The target is the vacuolar H+-transporting two-sector ATPase F subunit from Chromatiaceae.

Target sequence: MDAVFIGDEISAAGWRLAGLQCHVPPPTSAEVTALFQRVRDEAGLVLITAELAEQLSQRLLDEALRTQSPPTLVIADIRGRRQPADLAASLKRQLGLAE

Starting binder sequence: SEKKRQLKLNLKLSQLLAKALYANRRALKAIIKESKDSGKDKDPEIARAIQIMRIIIKMLEKIMGRIDAFIAGAKAELAASGDDDD

Structure prediction before any mutation:
Amino acid sequence: MDAVFIGDEISAAGWRLAGLQCHVPPPTSAEVTALFQRVRDEAGLVLITAELAEQLSQRLLDEALRTQSPPTLVIADIRGRRQPADLAASLKRQLGLAE
Amino acid sequence: SEKKRQLKLNLKLSQLLAKALYANRRALKAIIKESKDSGKDKDPEIARAIQIMRIIIKMLEKIMGRIDAFIAGAKAELAASGDDDD
């Protein structure tokens, strides 16, 4: 069961050191969608940056986050963006637990 | 020197990733605890989300272990290579 990272090249360099399979697709809807759906069929965990997740239709992203099959997290860009002010609230929204 | 510079960059990047992983793991654990303390974990949909969060936590812990090992090894290598500069 493998964790897969989808995002920027700089972050990918670090995730590869941790043993993750990493993909750095062109930031277009077509390329990111095709990759995301392929990765979802094989990965045990998907980490995708917020920037690339924006390329997915909201319907596809919401479906992936609601079903969590496989587990999927949208993570902040560690170099260009600070963590959310309330990470727990953000995770609740991703997991469908937010009121 | 180029290898040493690259190791320092990889160390800095690994430390940033580790910080992010620890923050996410802590937040997921807090959500699970809150759900159990409030009794919301009896709702089947929330119970399923808790199971998913536990899977994510276990996977994050495996990744964290590898990053922590790399950080420890990189620090030791940089400390040792200080002798090589002389």

All structures and binding effects described here come from prediction, not measurement.

The first mutant makes two changes to the starting design, L17->K in helix 1 and A49->T in helix 2, and they are expected to hurt badly. Binder L17 originally rests against target G14, W15 and I78, and binder A49 against target L97; the mutant has no reliable placement. Burying a charged lysine is a plausible cause, but the two effects cannot be separated. The starting design remains the template, the best so far and the basis for the next mutant.

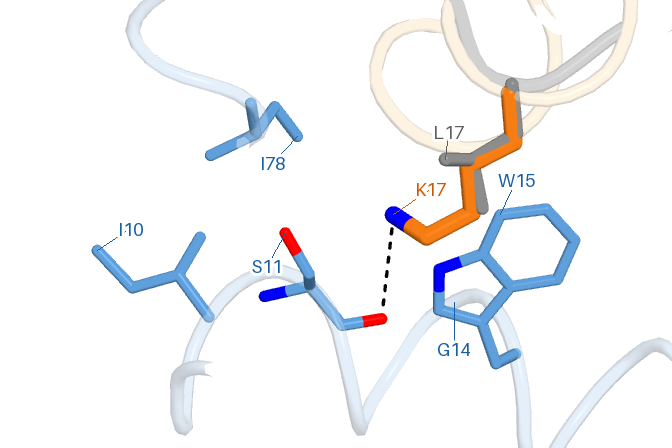
L17->K near target G14, W15 and I78, with the old side chain gray, the new one orange and target residues blue. These views use one predicted model apiece and draw its polar contacts as dashes; the text goes by what most predictions agree on, which may be fewer bonds.

I52->L, in helix 2, is expected to hurt. Binder I52 lies against target Q68, whereas the leucine version cannot be docked with confidence. The two side chains are the same size, so the position of the branch may matter here. The template keeps isoleucine.

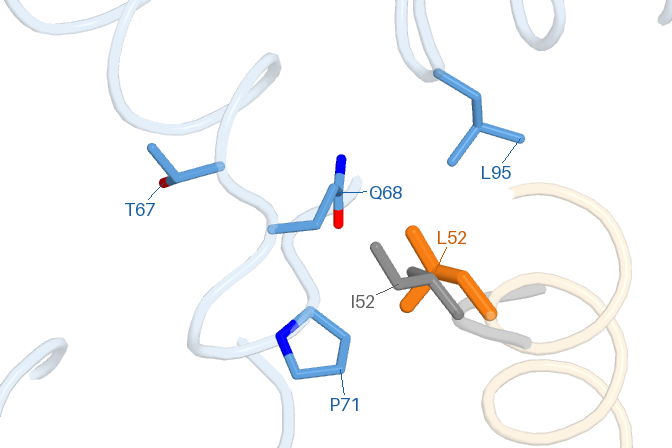
I52->L beside target T67, Q68, P71 and L95.

In helix 1, I31->Q is expected to hurt a great deal. Binder I31 contacts target A88 and K92, and with glutamine no convincing complex emerges. A polar amide is probably a poor partner for alanine's methyl group and the hydrocarbon stem of lysine. The change is dropped.

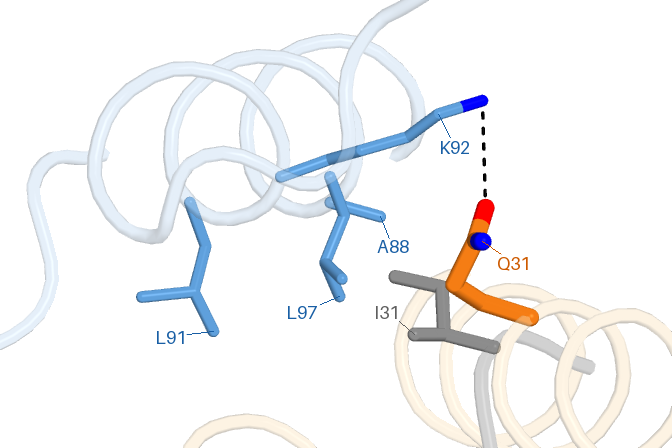
I31->Q with target A88, L91, K92 and L97.

Together, L17->F and F70->Y are expected to hurt. Binder F17 keeps leucine's partners and adds target S11, while binder Y70, in helix 2, meets target L17 just as phenylalanine does. The contacts do not explain the setback, and neither change is kept.

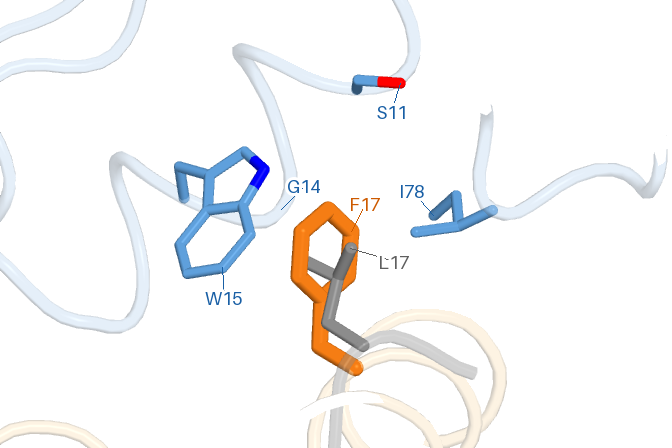
L17->F among target S11, G14, W15 and I78.

The mutant I63->D is expected to hurt severely. In the template, this helix 2 isoleucine sits on target W15 and L20; with aspartate, the binder's position becomes uncertain. A carboxylate pressed against these nonpolar side chains would lose water without gaining a countercharge, which likely accounts for the result. Isoleucine stays.

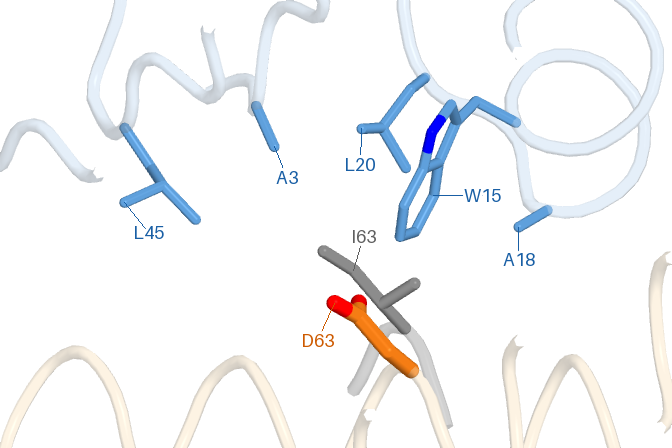
I63->D, overlaid on the template's pose, near target W15, A18 and L20.

Pairing N10->E with I52->V is expected to help. Both binder positions keep their partners, target L17 and Q68 respectively. Elsewhere, binder I46 gains contact with target L97, and binder R48 loses its hydrogen bond to the backbone of target R66. Valine preserves isoleucine's branching next to the backbone, which leucine lacks, and may let helix 2 settle differently, but either change could be responsible. This mutant becomes the template.

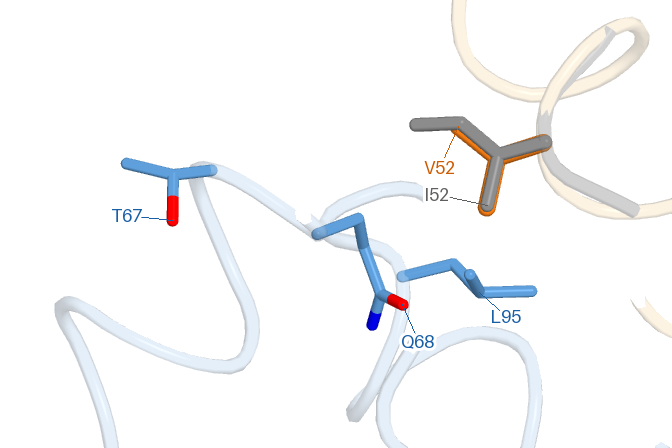
I52->V beside target T67, Q68 and L95.

On the new template, L13->E is expected to hurt sharply. Binder L13, in helix 1, covers target A13 and G14, and the glutamate version finds no dependable fit. These small residues offer nothing to balance a charge, so a hydrocarbon side chain probably suits them better. The template is unchanged.

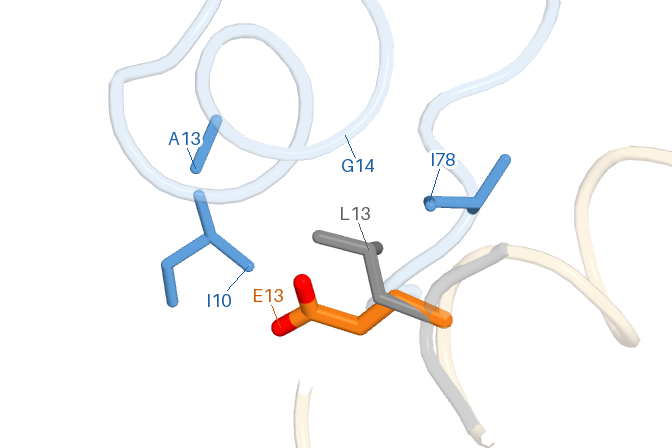
L13->E, overlaid on the template's pose, with target I10, A13, G14 and I78.

Combining L13->E with L21->F is also expected to hurt greatly. Binder E13 leaves target A13 and G14 and only grazes target I10, while binder F21 stays on target W15 as leucine does. Other contacts shift, with binder E10 losing target L17 and binder L17 losing target W15. Since L13->E does comparable damage alone, this says little about phenylalanine at position 21. Both changes are discarded.

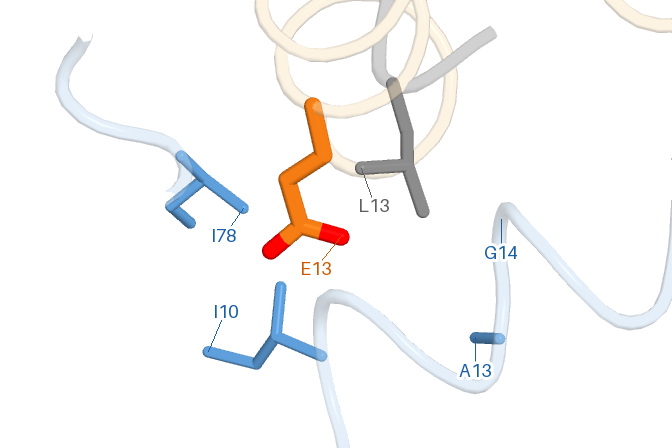
L13->E near target I10, A13, G14 and I78.

L28->M and I56->A, one in each helix, are expected to hurt heavily. The template sets binder L28 against target L91 and binder I56 against target P71, but the mutant yields no trustworthy arrangement. Alanine may leave a cavity, and flexible methionine may fit less snugly than leucine. Their shares are unknown, and neither is carried forward.

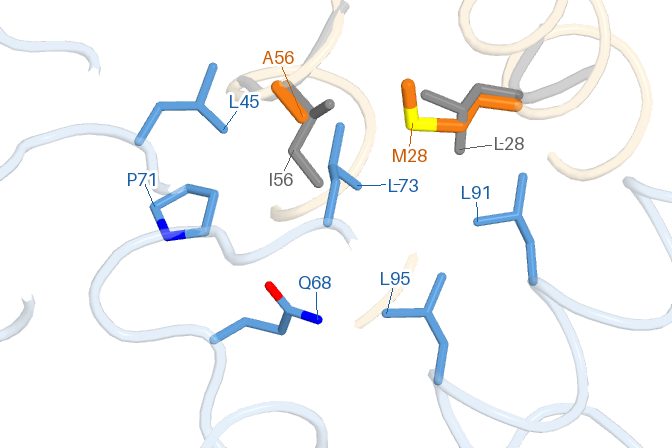
I56->A and L28->M with target L45, P71, L73, L91 and L95.

A20->Q, in helix 1, is expected to help. Binder A20 has no consistent contact with the target, whereas glutamine reaches far enough to hydrogen-bond to the backbone of target A76. That bond is the likely source of the gain: a polar group can repay the cost of leaving water when it finds a partner. Q20 joins the template.

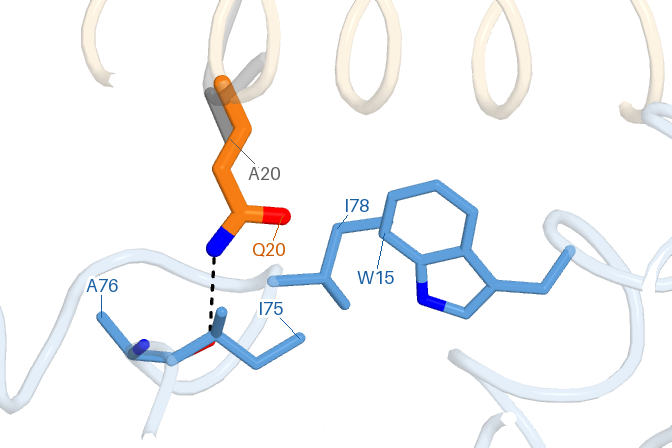
A20->Q near target W15, I75, A76 and I78.

Little difference is expected from I55->V in helix 2. Either side chain merely brushes target P71, so the extra carbon of isoleucine appears to contribute little to the interface. The template retains I55.

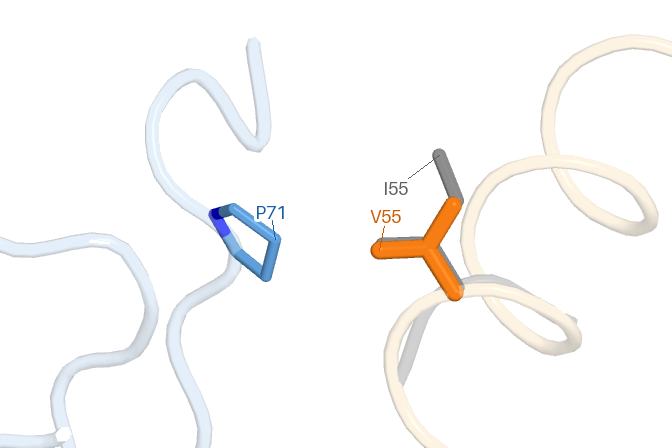
I55->V beside target P71.

M53->Y is expected to hurt substantially. Binder M53, in helix 2, leans on target L95, and tyrosine reaches target L91 as well. Some contacts form elsewhere, but binder L28, I31 and A49 lose target L91, A88 and L97 respectively. The rigid ring may disturb neighboring packing that a pliable methionine accommodates. Methionine is kept.

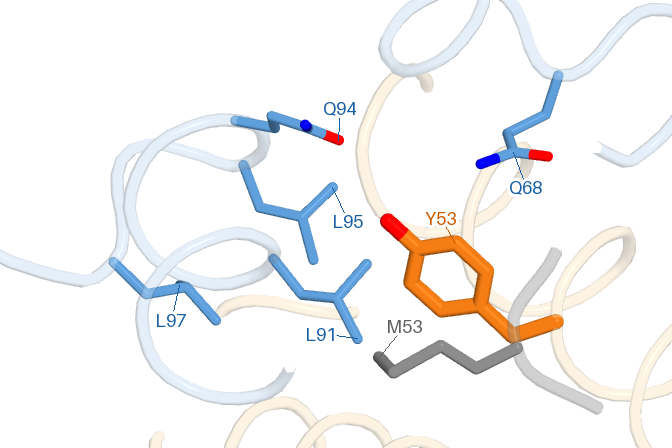
M53->Y among target Q68, L91, Q94, L95 and L97.

With I31->F, the expectation is again that the change hurts badly. Phenylalanine holds on to target K92 but not A88. Binder A27 also loses target A88, and binder E34 loses its salt bridge to target K92, although contacts with target L73 appear. Taken with the glutamine result, this suggests that the site needs a particular shape as well as nonpolar character. I31 remains.

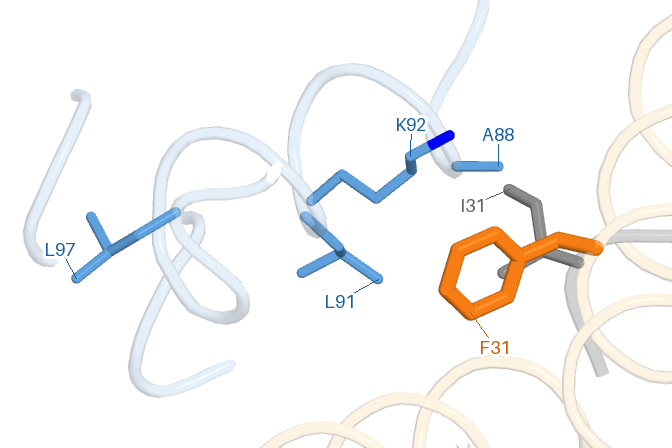
I31->F with target A88, L91, K92 and L97.

R66->V, in the binder's helix 2, is expected to be roughly neutral. Valine touches target A18 just as arginine does, suggesting that this contact depends on side-chain carbons more than on charge. The template stays as it is.

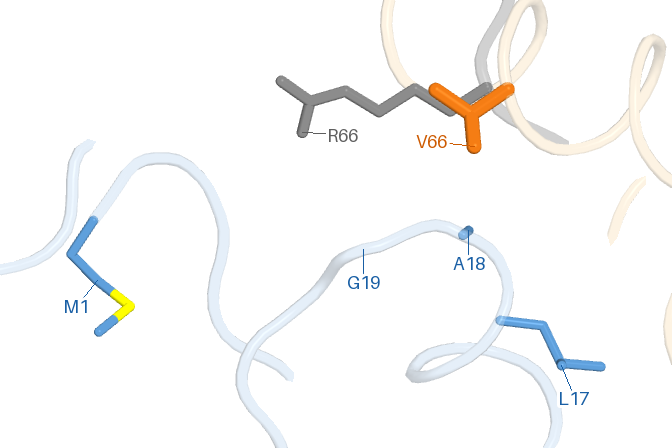
R66->V near target M1, L17, A18 and G19.

The double change L17->M and I31->A is expected to hurt a great deal. Binder M17 preserves the contacts with target G14, W15 and I78, while binder A31 keeps target K92 but loses A88. New helix 2 contacts with target L95 and L97 do not make up the difference. Lost bulk at position 31 would fit that site's sensitivity, though methionine may contribute too. Neither is adopted.

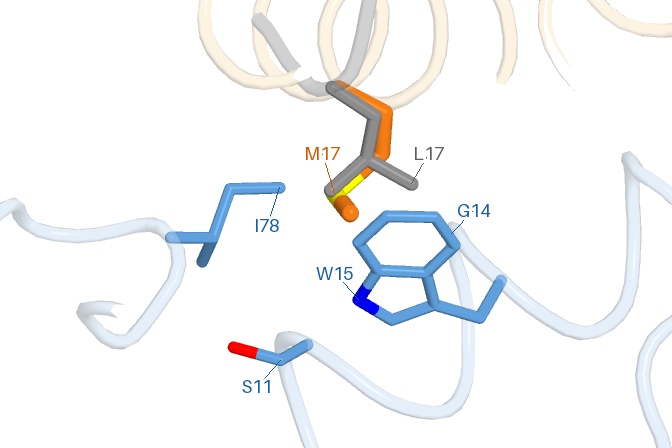
L17->M among target S11, G14, W15 and I78.

L21->H is expected to hurt. Binder L21, in helix 1, presses against target W15, whereas histidine makes no lasting contact. The more polar ring probably leaves part of the tryptophan uncovered. Leucine stays in the template.

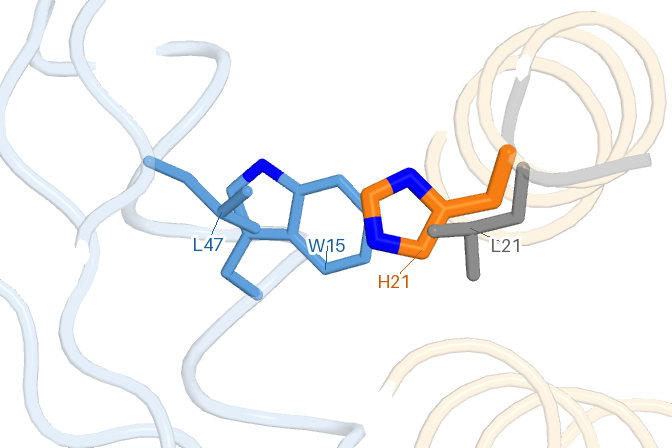
L21->H beside target W15 and L47.

One turn along helix 1, N24->L is expected to help greatly. Binder N24 only skims target L73, L87 and L91, while leucine nestles against target I75, L87 and L91. Replacing a polar amide with a hydrocarbon of similar size seems to fill out this hydrophobic patch, outweighing the lost contact between binder L17 and target I78. This mutant is the new template.

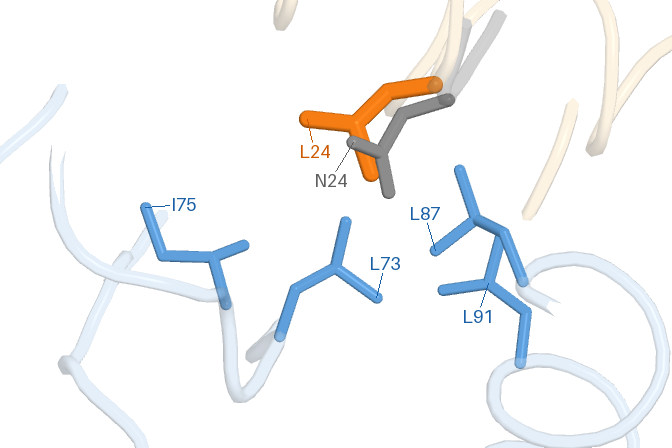
N24->L among target L73, I75, L87 and L91.

L13->I together with R48->H is expected neither to help nor to hurt appreciably. Binder L13 contacts target I78 in the current template, and isoleucine adds target A13. In helix 2, binder H48 gives up arginine's hydrogen bond to the backbone of target T67 and scarcely reaches that residue. The effects may cancel, or both may be small. Neither change is retained.

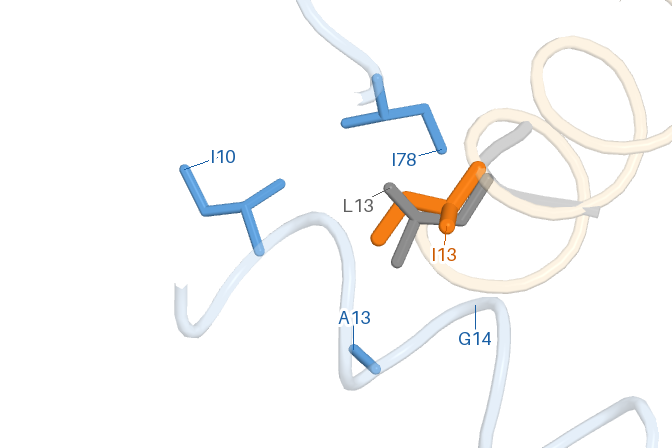
L13->I with target I10, A13, G14 and I78.

A49->K is expected to leave binding about the same. Binder A49 touches target L97; lysine keeps that contact, lies along target L95 and hydrogen-bonds to the backbones of target R66 and L95. Binder M53 also picks up target L97. The cost of immobilizing and partly burying a long, charged side chain may offset these additions. The template keeps alanine.

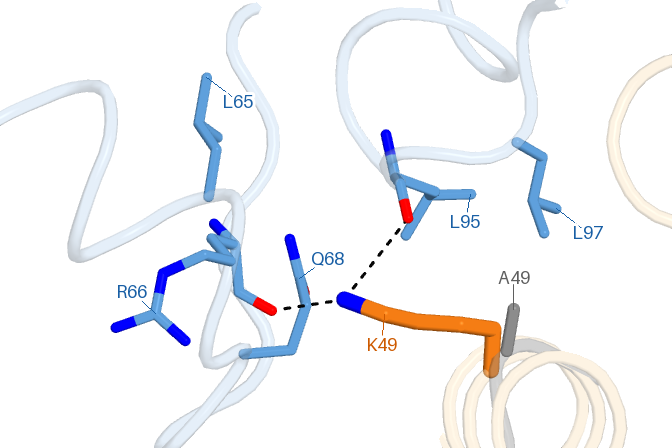
A49->K near target L65, R66, Q68, L95 and L97.

The best design overall carries N10->E, A20->Q, N24->L and I52->V. Its interface is confidently modelled, and it is predicted to bind far better than the starting design.

Final binder sequence: SEKKRQLKLELKLSQLLAKQLYALRRALKAIIKESKDSGKDKDPEIARAIQVMRIIIKMLEKIMGRIDAFIAGAKAELAASGDDDD

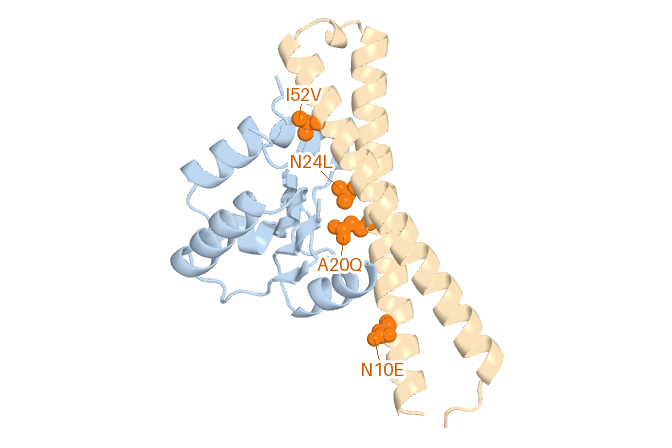
The whole final complex, with the target pale blue, the binder pale orange and side chains that differ from the start as orange spheres.

For this target, the predictions favor a largely hydrophobic face spread over two helices. On binder helix 1, that means medium-sized aliphatic side chains: L13 against target I78, L17 and L21 around target W15, and L24, L28 and I31 along the target helix bearing L87, A88, L91 and K92. Leucine at position 24 gives the largest predicted gain. On binder helix 2, the favored design sets M53 against target L95, I56 against target L45, P71 and L73, and I63 against target W15 and L20. At binder position 52, facing target Q68, valine or isoleucine appears preferable to leucine. The evidence for binder L17, L28, V52 and I56 is less direct, because it comes from paired changes.

Polar side chains are favored where they have a partner, as binder Q20 does in the backbone of target A76; the design also retains the salt bridge from binder E34 to target K92. Binder positions 49, 55 and 66 tolerate lysine, valine and valine respectively, without clear benefit.

The predictions argue against acidic residues at binder positions 13 and 63, against polar replacements such as histidine at 21 or glutamine at 31, and against bulky aromatic rings at 31 and 53. Extra contacts alone do not ensure a gain: the favored side chains match the local chemistry and fit the available space.